# Fitting a minibinder to a bacterial dehydratase-related enzyme

This site mixes greasy side chains with exposed backbone and charged groups, so a binder has to cover hydrophobic surface without leaving polar atoms unpartnered. The target is a gammaproteobacterial enzyme related to 3-hydroxymyristoyl/3-hydroxydecanoyl-(acyl carrier protein) dehydratase, and the binder has 91 residues. All structures and outcomes here are computed, not measured.

Target sequence: MQTQLPDFISFSEGLSDKEKPLLCGRFKLAADCIYLQGHFPSTPILPGVAQMDWVIQLAGQHWSTPTSIQRIEVLKFNDMILPGATVDLLIERKRDDCITFKYSDGDKALSSGRLVFN

Starting binder: GRTLEVTIEDKNGNEVTIKLKYDDKTKILNVTVIPKKKGGKPKTFKGKYYNERLANRAFELTEALANSKDPDIDIDVKGWFLFFGVSPEFQ

This is the structural model for those sequences.
């Protein structure tokens, strides 16, 4: 068992403004998170690969979506996600085969993307 | 170890070749970014991927980037650093 999800302060499933399935979470990035290991010991960051791995896992847990991604249509990194940050995560099922995600700290965007499943 | 070589088109239509090499014993992921534009120089980044699941995901997501049909990919040199969580060995 090598998978770890964030320790969510809050987590809910609902609908977006466009009536699409939506996952909403808030977490504090723990300094001992296994996905930080090896990603700059003096200034750990959460790699984008880890950010998307969590998104894919959560979508699979709640919507039974595949674990493999066919393509990425949109991807932006606005800022680093650092240990101790309190982060909001939104995951929207835009289509049966497509999800979007956004990591943010209040109004500050941290990353976003659109993933299409096989 | 695993390797992958793909070409990715950014939001501006510029192409970049990404080469990945993962050493299962050292847990080091090597990332080489090669711009296709004239005069572009390769840059190599390294980082440890102790978690094998995350290493596999890095290969899968890099291939998924290369499959983009209508790219709105906003990744510059710093973006690759953030995507992989790897260092250019700063000096």
């Amino acid at each position: 068992m090598q998978t770890q999800l964030p320790d969510f302060i809050s987590f809910s499933e609902g609908l977006s403004d466009k009536e699409k399935p939506l996952l909403c979470g808030r977490f504090k990035l723990a300094a001992d998170c296994i996905y930080l290991q090896g990603h700059f010991p003096s200034t750990p960051i959460l790699p984008g690969v880890a950010q998307m791995d969590w998104v894919i896992q959560l979508a699979g847990q709640h919507w039974s979506t595949p674990t493999s991604i066919q393509r990425i249509e949109v991807l932006k990194f606005n800022d680093m996600i650092l240990p101790g940050a309190t982060v909001d995560l939104l995951i929207e099922r835009k289509r049966d085969d497509c999800i979007t995600f956004k990591y943010s700290d209040g109004d500050k965007a941290l990353s976003s993307g659109r993933l299409v499943f096989n | 170890g695993r390797t992958l070589e793909v070409t990715i088109e950014d939001k501006n239509g510029n192409e970049v070749t990404i080469k990945l090499k993962y050493d299962d014993k050292t847990k080091i992921l090597n990332v080489t970014v090669i711009p296709k534009k004239k005069g572009g120089k390769p840059k190599t980044f390294k980082g440890k991927y102790y978690n094998e699941r995350l290493a596999n995901r890095a290969f899968e997501l890099t291939e998924a980037l290369a499959n983009s049909k209508d790219p709105d990919i906003d990744i510059d040199v710093k973006g690759w650093f953030l995507f992989f969580g790897v260092s250019p060995e700063f000096q």

Each variant is built on the running best and compared with it. Residues belong to the binder unless identified as the target's.

## The two helices

The first variant is R53N+L54V+L82M. Arg53 forms a salt bridge with target Asp53, Leu54 rests on target Tyr35, Val49 and Ala50, and Leu82, in the second helix, meets target Phe77 and Met80. In silico, these replacements should not alter affinity. The salt bridge goes and Val54 loses target Val49 and Ala50, while Met82 adds target Ile45 and Asp79, so losses and gains may cancel.

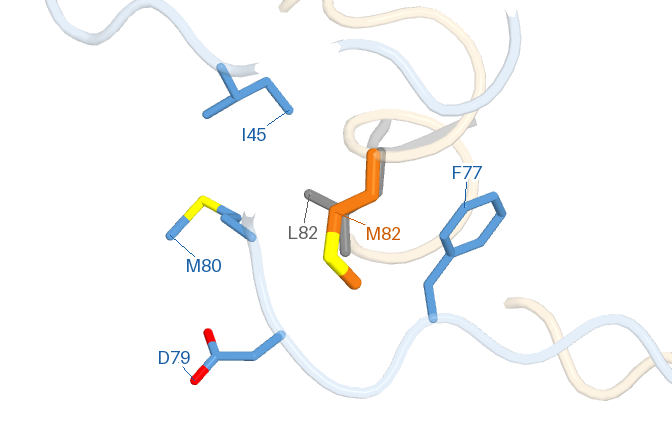
L82M, with the old side chain gray, the new one orange, and target Ile45, Phe77, Asp79 and Met80 blue. Here and below, any dashes link polar atoms that lie close in one sampled model; the text goes by what most predictions agree on, which may be fewer bonds.

L61F+F83L swaps a leucine and a phenylalanine between the helices. Both touch target Val49 and Met52, and Phe83 also reaches target Leu75 and Phe77. Next to the running best, this variant is predicted to bind equally well. Phe61 adds target Ile56, while Leu83 covers less but keeps its backbone hydrogen bonds to target Gly48 and Val49.

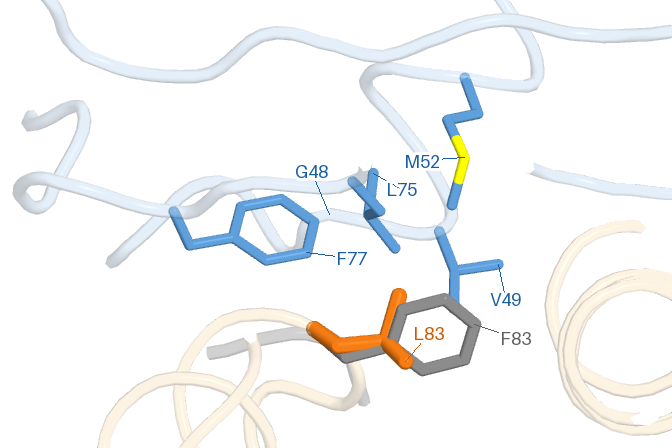
F83L beside target Gly48, Val49, Met52, Leu75 and Phe77.

F83V+S87D+P88A shrinks Phe83 further and alters the following loop, where Ser87 touches target Phe40 and Pro88 has no steady partner. Once these are made, the modelled interaction is preserved. Val83 retains target Phe77 and the backbone bonds, while neither new loop residue engages. Those bonds may matter more than the ring.

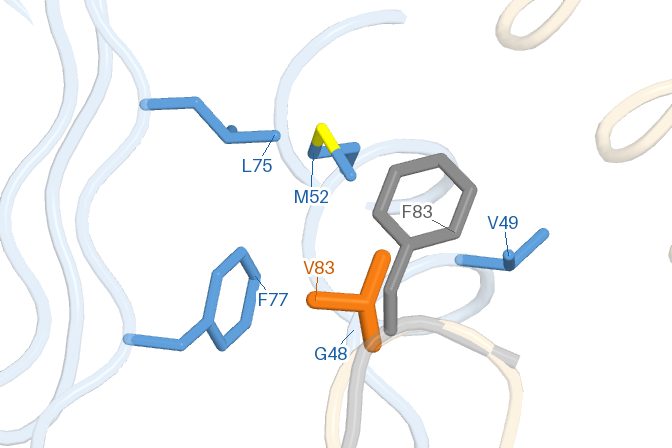
F83V among target Val49, Met52, Leu75 and Phe77.

## The rim of the interface

I73R+F84W changes residues that only graze the target, Ile73 near target Leu75 and Phe84 near target His39, Pro47 and Val49. On this prediction, binding would be no different. Both new side chains remain peripheral, which probably explains why their extra size brings nothing.

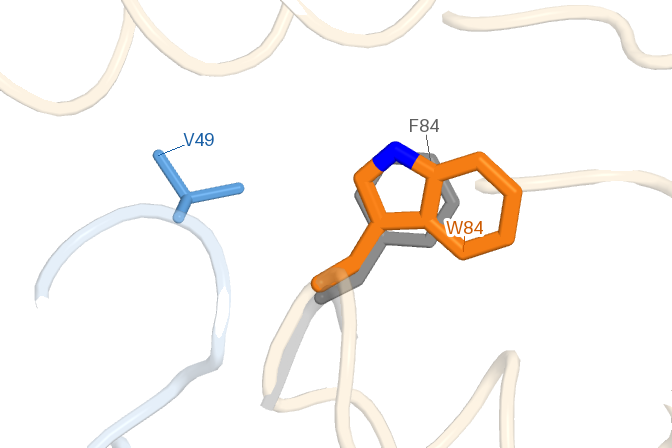
F84W near target Val49.

In K48E+Y50L+N67H, Lys48 skims target Gln37 and Gly38, Tyr50 leans on them, and Asn67 hydrogen-bonds to the backbone of target Gln70. Taken together, these appear binding-neutral in the model. Glu48 stays marginal, Leu50 keeps the tyrosine's partners, and His67 loses the hydrogen bond, which seems dispensable.

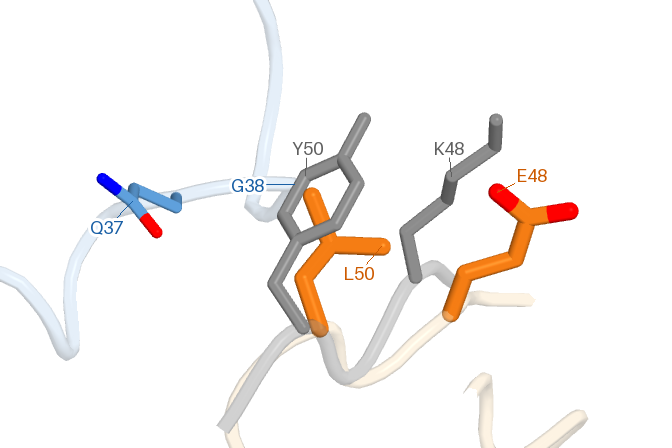
Y50L and K48E beside target Gln37 and Gly38.

N67R+G79F+V86L revisits Asn67, at the end of the first helix, along with Gly79 and Val86, which lie loosely near target Phe77 and Phe40 respectively. Edited this way, the binder is expected to bind more strongly, and it becomes the running best. Arg67 bonds to the backbone of target Ile69 and Gln70, Phe79 covers target Leu75 and Phe77, and Leu86 hardly engages. Added hydrogen bonding and hydrophobic burial could both contribute, but neither is isolated.

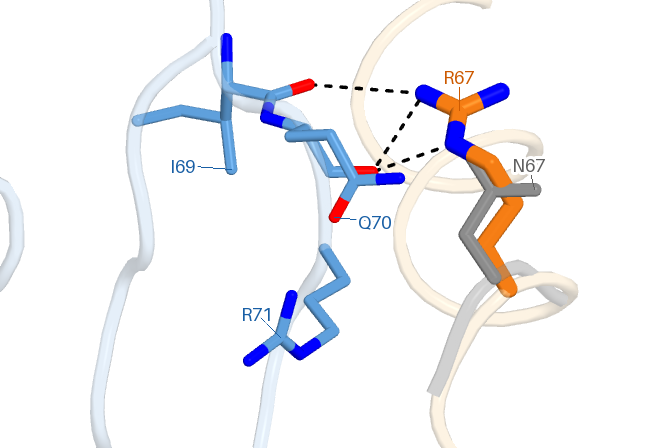
N67R with target Ile69, Gln70 and Arg71.

## The surface around target Val49

L54M+F83L alters Leu54 and Phe83, which reach target Val49 from different helices. In silico, the pair should leave affinity unchanged. Met54 keeps the leucine's partners and adds target Asp53, while Leu83 gives up target Met52 and Leu75 but holds its backbone bonds. Both sites seem to accept another nonpolar side chain.

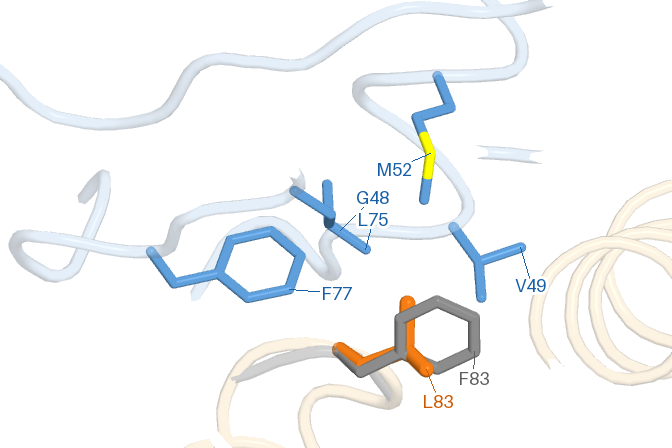
F83L facing target Gly48, Val49, Met52, Leu75 and Phe77.

Y50F+R57F removes the hydroxyl of Tyr50, beside target Gln37 and Gly38, and replaces Arg57, which pairs with target Asp53 and bonds to the backbone of target Thr67. The variant is predicted to bind as well as the running best. Phe50 keeps target Gln37, and Phe57 lies against target Val49, Met52, Asp53 and Ile56. Nonpolar contact may compensate for the lost polar links.

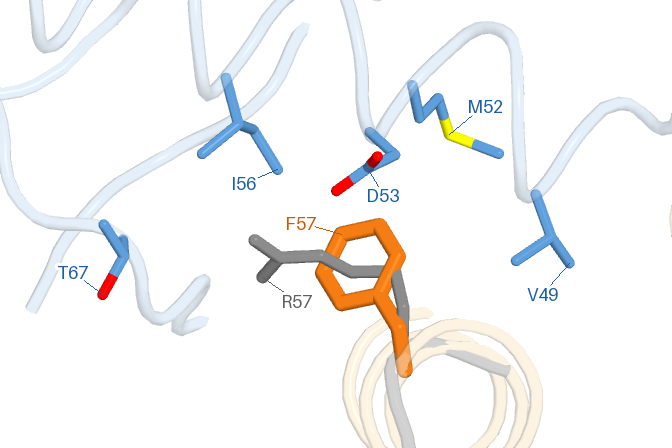
R57F among target Val49, Met52, Asp53, Ile56 and Thr67.

L54Y+L61F+F79V enlarges two leucines on target Val49 and trims Phe79, which covers target Leu75 and Phe77. Once these are made, the computed interaction is undermined. Tyr54 trades target Ala50 for Pro47, Phe61 adds target Ile56, and Val79 has no lasting contact. Since Phe61 was tolerated earlier, an awkward fit of Tyr54, perhaps compounded by the loss at 79, is plausible.

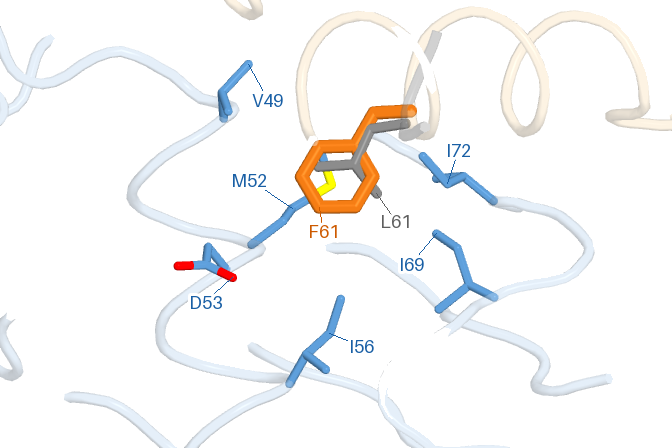
L61F with target Val49, Met52, Ile56, Ile69 and Ile72.

L61S+F81K puts polar residues in place of Leu61, which contacts target Val49, Met52, Ile69 and Ile72, and Phe81, which meets target Ile45 and Met80. On this prediction, binding would stay about the same. Both new residues largely withdraw, and Glu60 gains a hydrogen bond to target Ser68. The contacts do not explain why so much lost packing is tolerated.

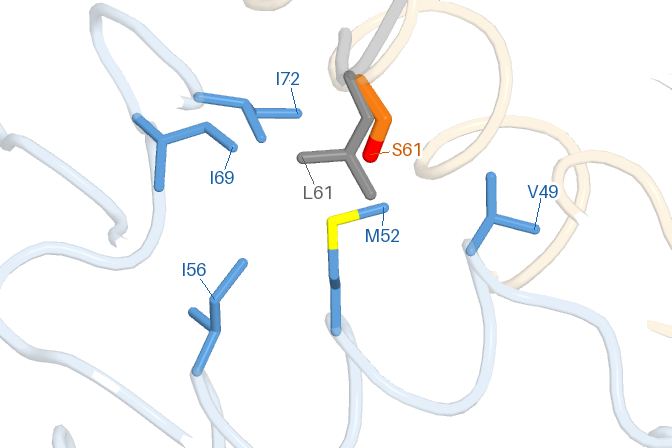
L61S opposite target Val49, Met52, Ile56, Ile69 and Ile72.

R53T+L61E+F83Y changes Arg53, a partner of target Asp53, and Leu61 and Phe83, which share target Val49 and Met52. Taken together, these appear to disfavor binding in the model. Thr53 loses the salt bridge, Glu61 sits among hydrophobic side chains, and Tyr83 loses the backbone bonds. As serine was tolerated at 61, burying a charge there is a likely cost, as is the disturbance at 83.

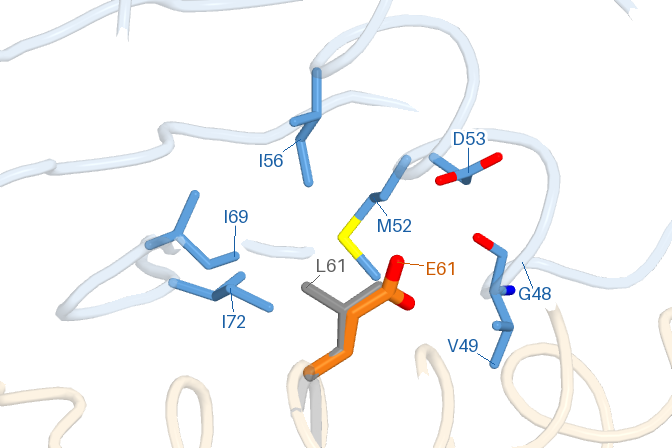
L61E near target Val49, Met52, Asp53 and Ile72.

L54R+A64V+L65E spans the first helix: Leu54 sits on target Tyr35, Val49 and Ala50, while Ala64 and Leu65 meet target Ile72. With these replacements, the binder is expected to bind far less strongly. The model cannot place it reliably, so no new contacts can be read. Charges on a nonpolar face, or crowding at 64, may be responsible.

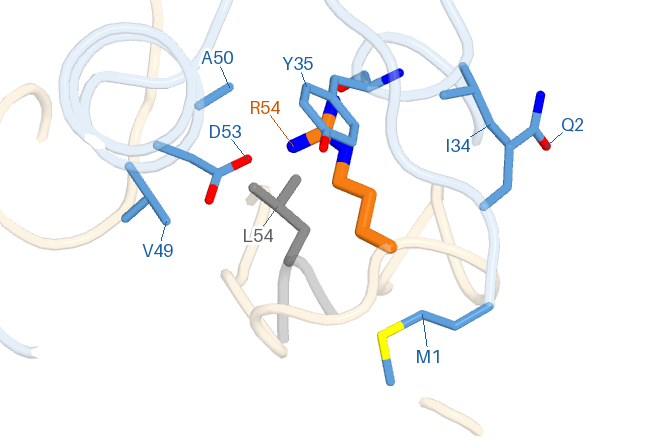
L54R, with the variant laid onto the earlier design's pose, near target Tyr35, Val49, Ala50 and Asp53.

## The second helix and its neighbors

L82Y+F83V+F84V alters Leu82 and Phe83, which both contact target Gly48 and Phe77, and the loosely engaged Phe84. In silico, this should lower affinity. The backbone bonds survive and Tyr82 adds target Asp79, but the Val83 side chain reaches only target Phe77. F83V was tolerated before, so the cost may lie in its companions or in shrinking adjacent rings together.

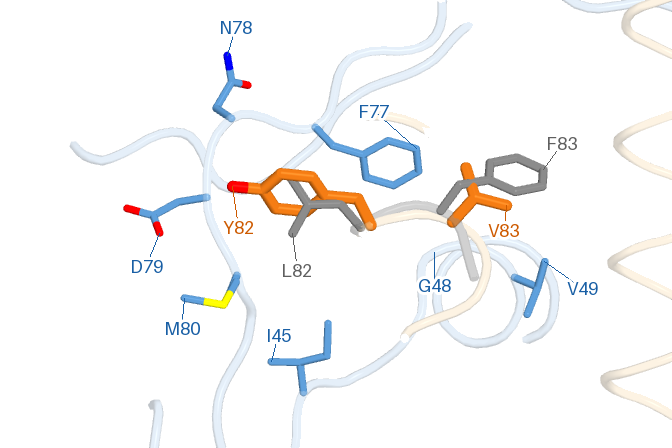
L82Y and F83V with target Gly48, Val49, Phe77, Asp79 and Met80.

L54M+F79V returns to Leu54, on target Tyr35, Val49 and Ala50, and Phe79, on target Leu75 and Phe77. Next to the running best, predicted binding is about equal. Met54 keeps the same partners, Val79 holds target Phe77, and Asp72 gains backbone bonds to target Glu73 and Leu75. The ring at 79 thus seems optional, which adds suspicion to the earlier Tyr54.

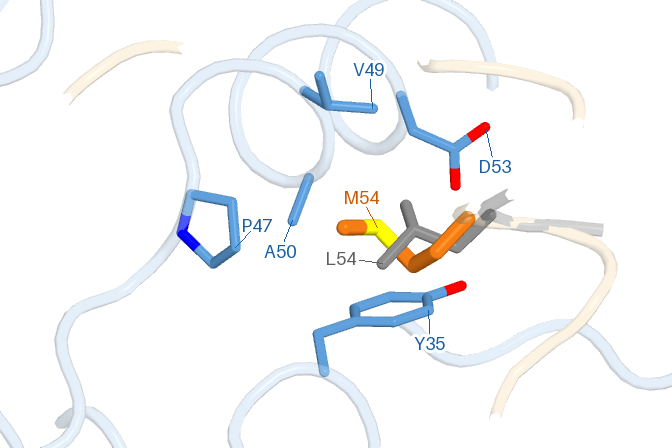
L54M beside target Tyr35, Pro47, Val49, Ala50 and Asp53.

In A58L+R67K+F83V, Ala58 and Phe83 both touch target Val49, and Arg67 bonds to the backbone of target Ile69 and Gln70. Once these are made, the modelled interaction is weakened. All three new residues make only glancing contact, and the backbone bonds at 83 vanish. Valine kept those bonds in other variants, so the larger Leu58 may be propping the surfaces apart.

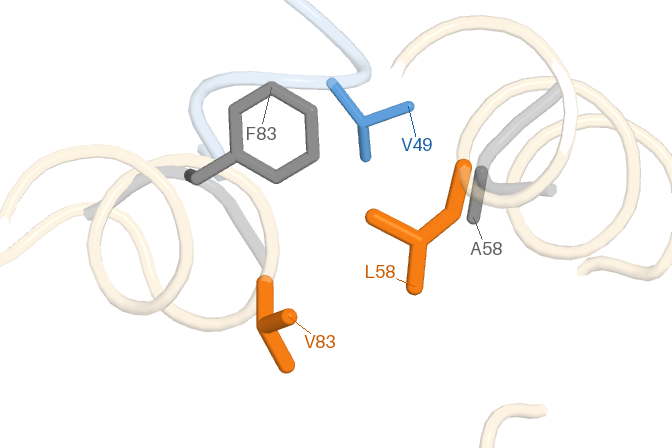
F83V and A58L near target Val49, with the old binder laid onto the new pose.

R57Y+A58W+A64Y brings aromatic rings to Arg57, paired with target Asp53, and to two alanines lying against target Val49 and Ile72 respectively. On this prediction, binding would be far weaker. The binder shifts: Tyr57 hydrogen-bonds to target Asp53, Trp58 touches target Val49, and Tyr64 lies along target Ile72 to Leu75, while Tyr50 loses its contacts. Since 57 accepted phenylalanine, bulk at the alanine sites is the likelier cause.

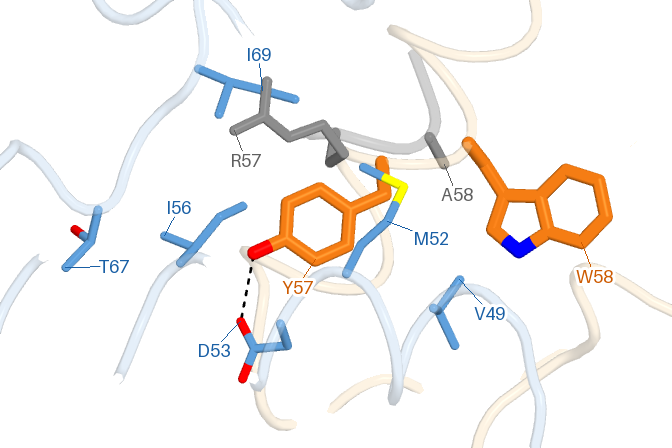
R57Y and A58W near target Val49, Met52, Asp53 and Ile56, with the old binder laid onto the new pose.

F81Q+F84Y adds polarity at Phe81, on target Ile45 and Met80, and at Phe84, which only brushes the target. As a pair, these appear binding-neutral in the model. Gln81 mostly lets go and Tyr84 stays marginal, suggesting that neither position bears much load.

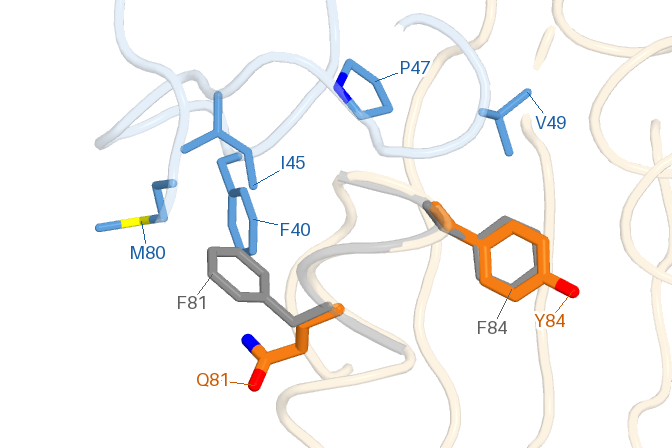
F81Q and F84Y with target Phe40, Ile45, Pro47, Val49 and Met80.

R57L+R67W+F83L replaces two arginines that bond to target backbone, along with Phe83 on target Val49, Met52, Leu75 and Phe77. So edited, the binder is expected to bind just as strongly. The arginines' polar links disappear, but Leu57 still covers target Val49 and Leu83 keeps its backbone bonds, which may suffice.

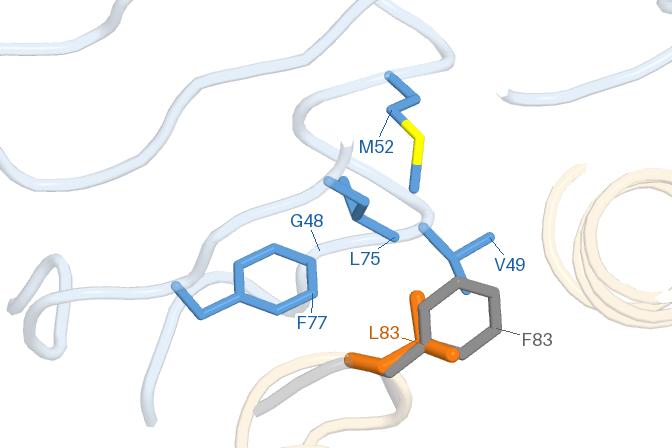
F83L against target Gly48, Val49, Met52, Leu75 and Phe77.

## The flanking loops

I73F+S87E changes loop residues with only faint contacts, Ile73 near target Ile72 and Leu75, and Ser87 near target Phe40. In silico, the pair should raise affinity, and it is carried forward. Phe73 settles against target Glu73 and Leu75, and Glu87 hydrogen-bonds to target Ser42. Arg73 and Asp87 made no such contacts earlier, so a ring and a longer acid may each fit better, though their shares cannot be separated.

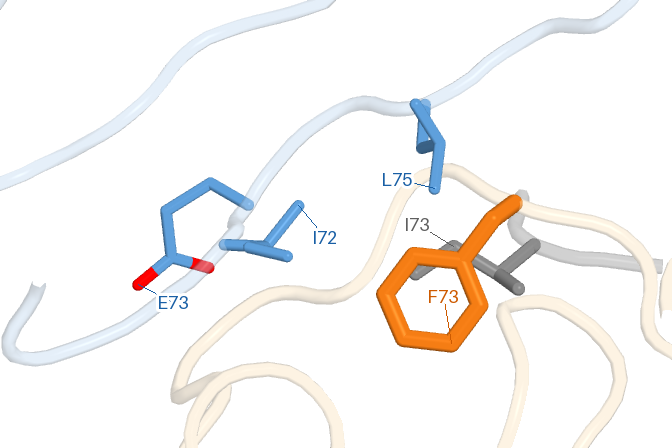
I73F with target Ile72, Glu73 and Leu75.

## The whole interface

The best design carries N67R+I73F+G79F+V86L+S87E and is predicted to bind far better than the starting binder.

Final sequence: GRTLEVTIEDKNGNEVTIKLKYDDKTKILNVTVIPKKKGGKPKTFKGKYYNERLANRAFELTEALARSKDPDFDIDVKFWFLFFGLEPEFQ

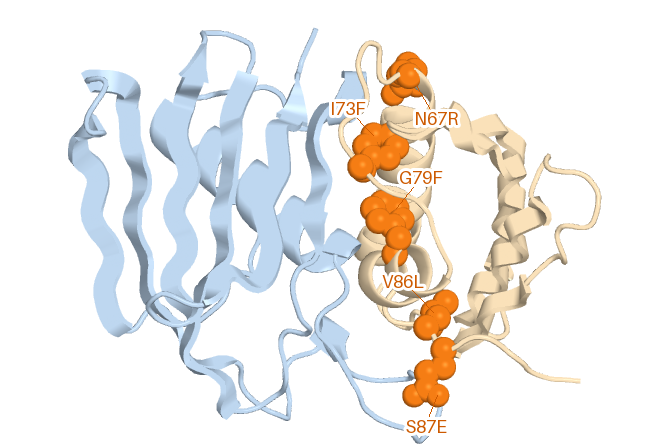
The final complex, with the target pale blue, the binder pale orange, and side chains that differ from the start as orange spheres.

The predictions favor a nonpolar center over target Val49, with leucine or methionine at binder position 54, small residues at 58 and 64, and uncharged ones at 61 and probably 65. Positions 82 and 83 supply backbone hydrogen bonds to target Gly48 and Val49. Leucine or methionine suits 82, and phenylalanine or leucine suits 83, where valine is less dependable. Arginines at 53 and 57 complement target Asp53, though each can be replaced.

Around that center, the predictions favor side chains that reach unused surface: phenylalanines at 73 and 79 by target Leu75, arginine at 67 toward the target backbone, and glutamate at 87 toward target Ser42. These gains come in groups, and neither Arg67 nor Phe79 appears indispensable. Judging from combined replacements, the things to avoid are charge on the hydrophobic face, bulk at the two alanines, probably tyrosine at 54, and changes that pull the backbone at 83 away from the target.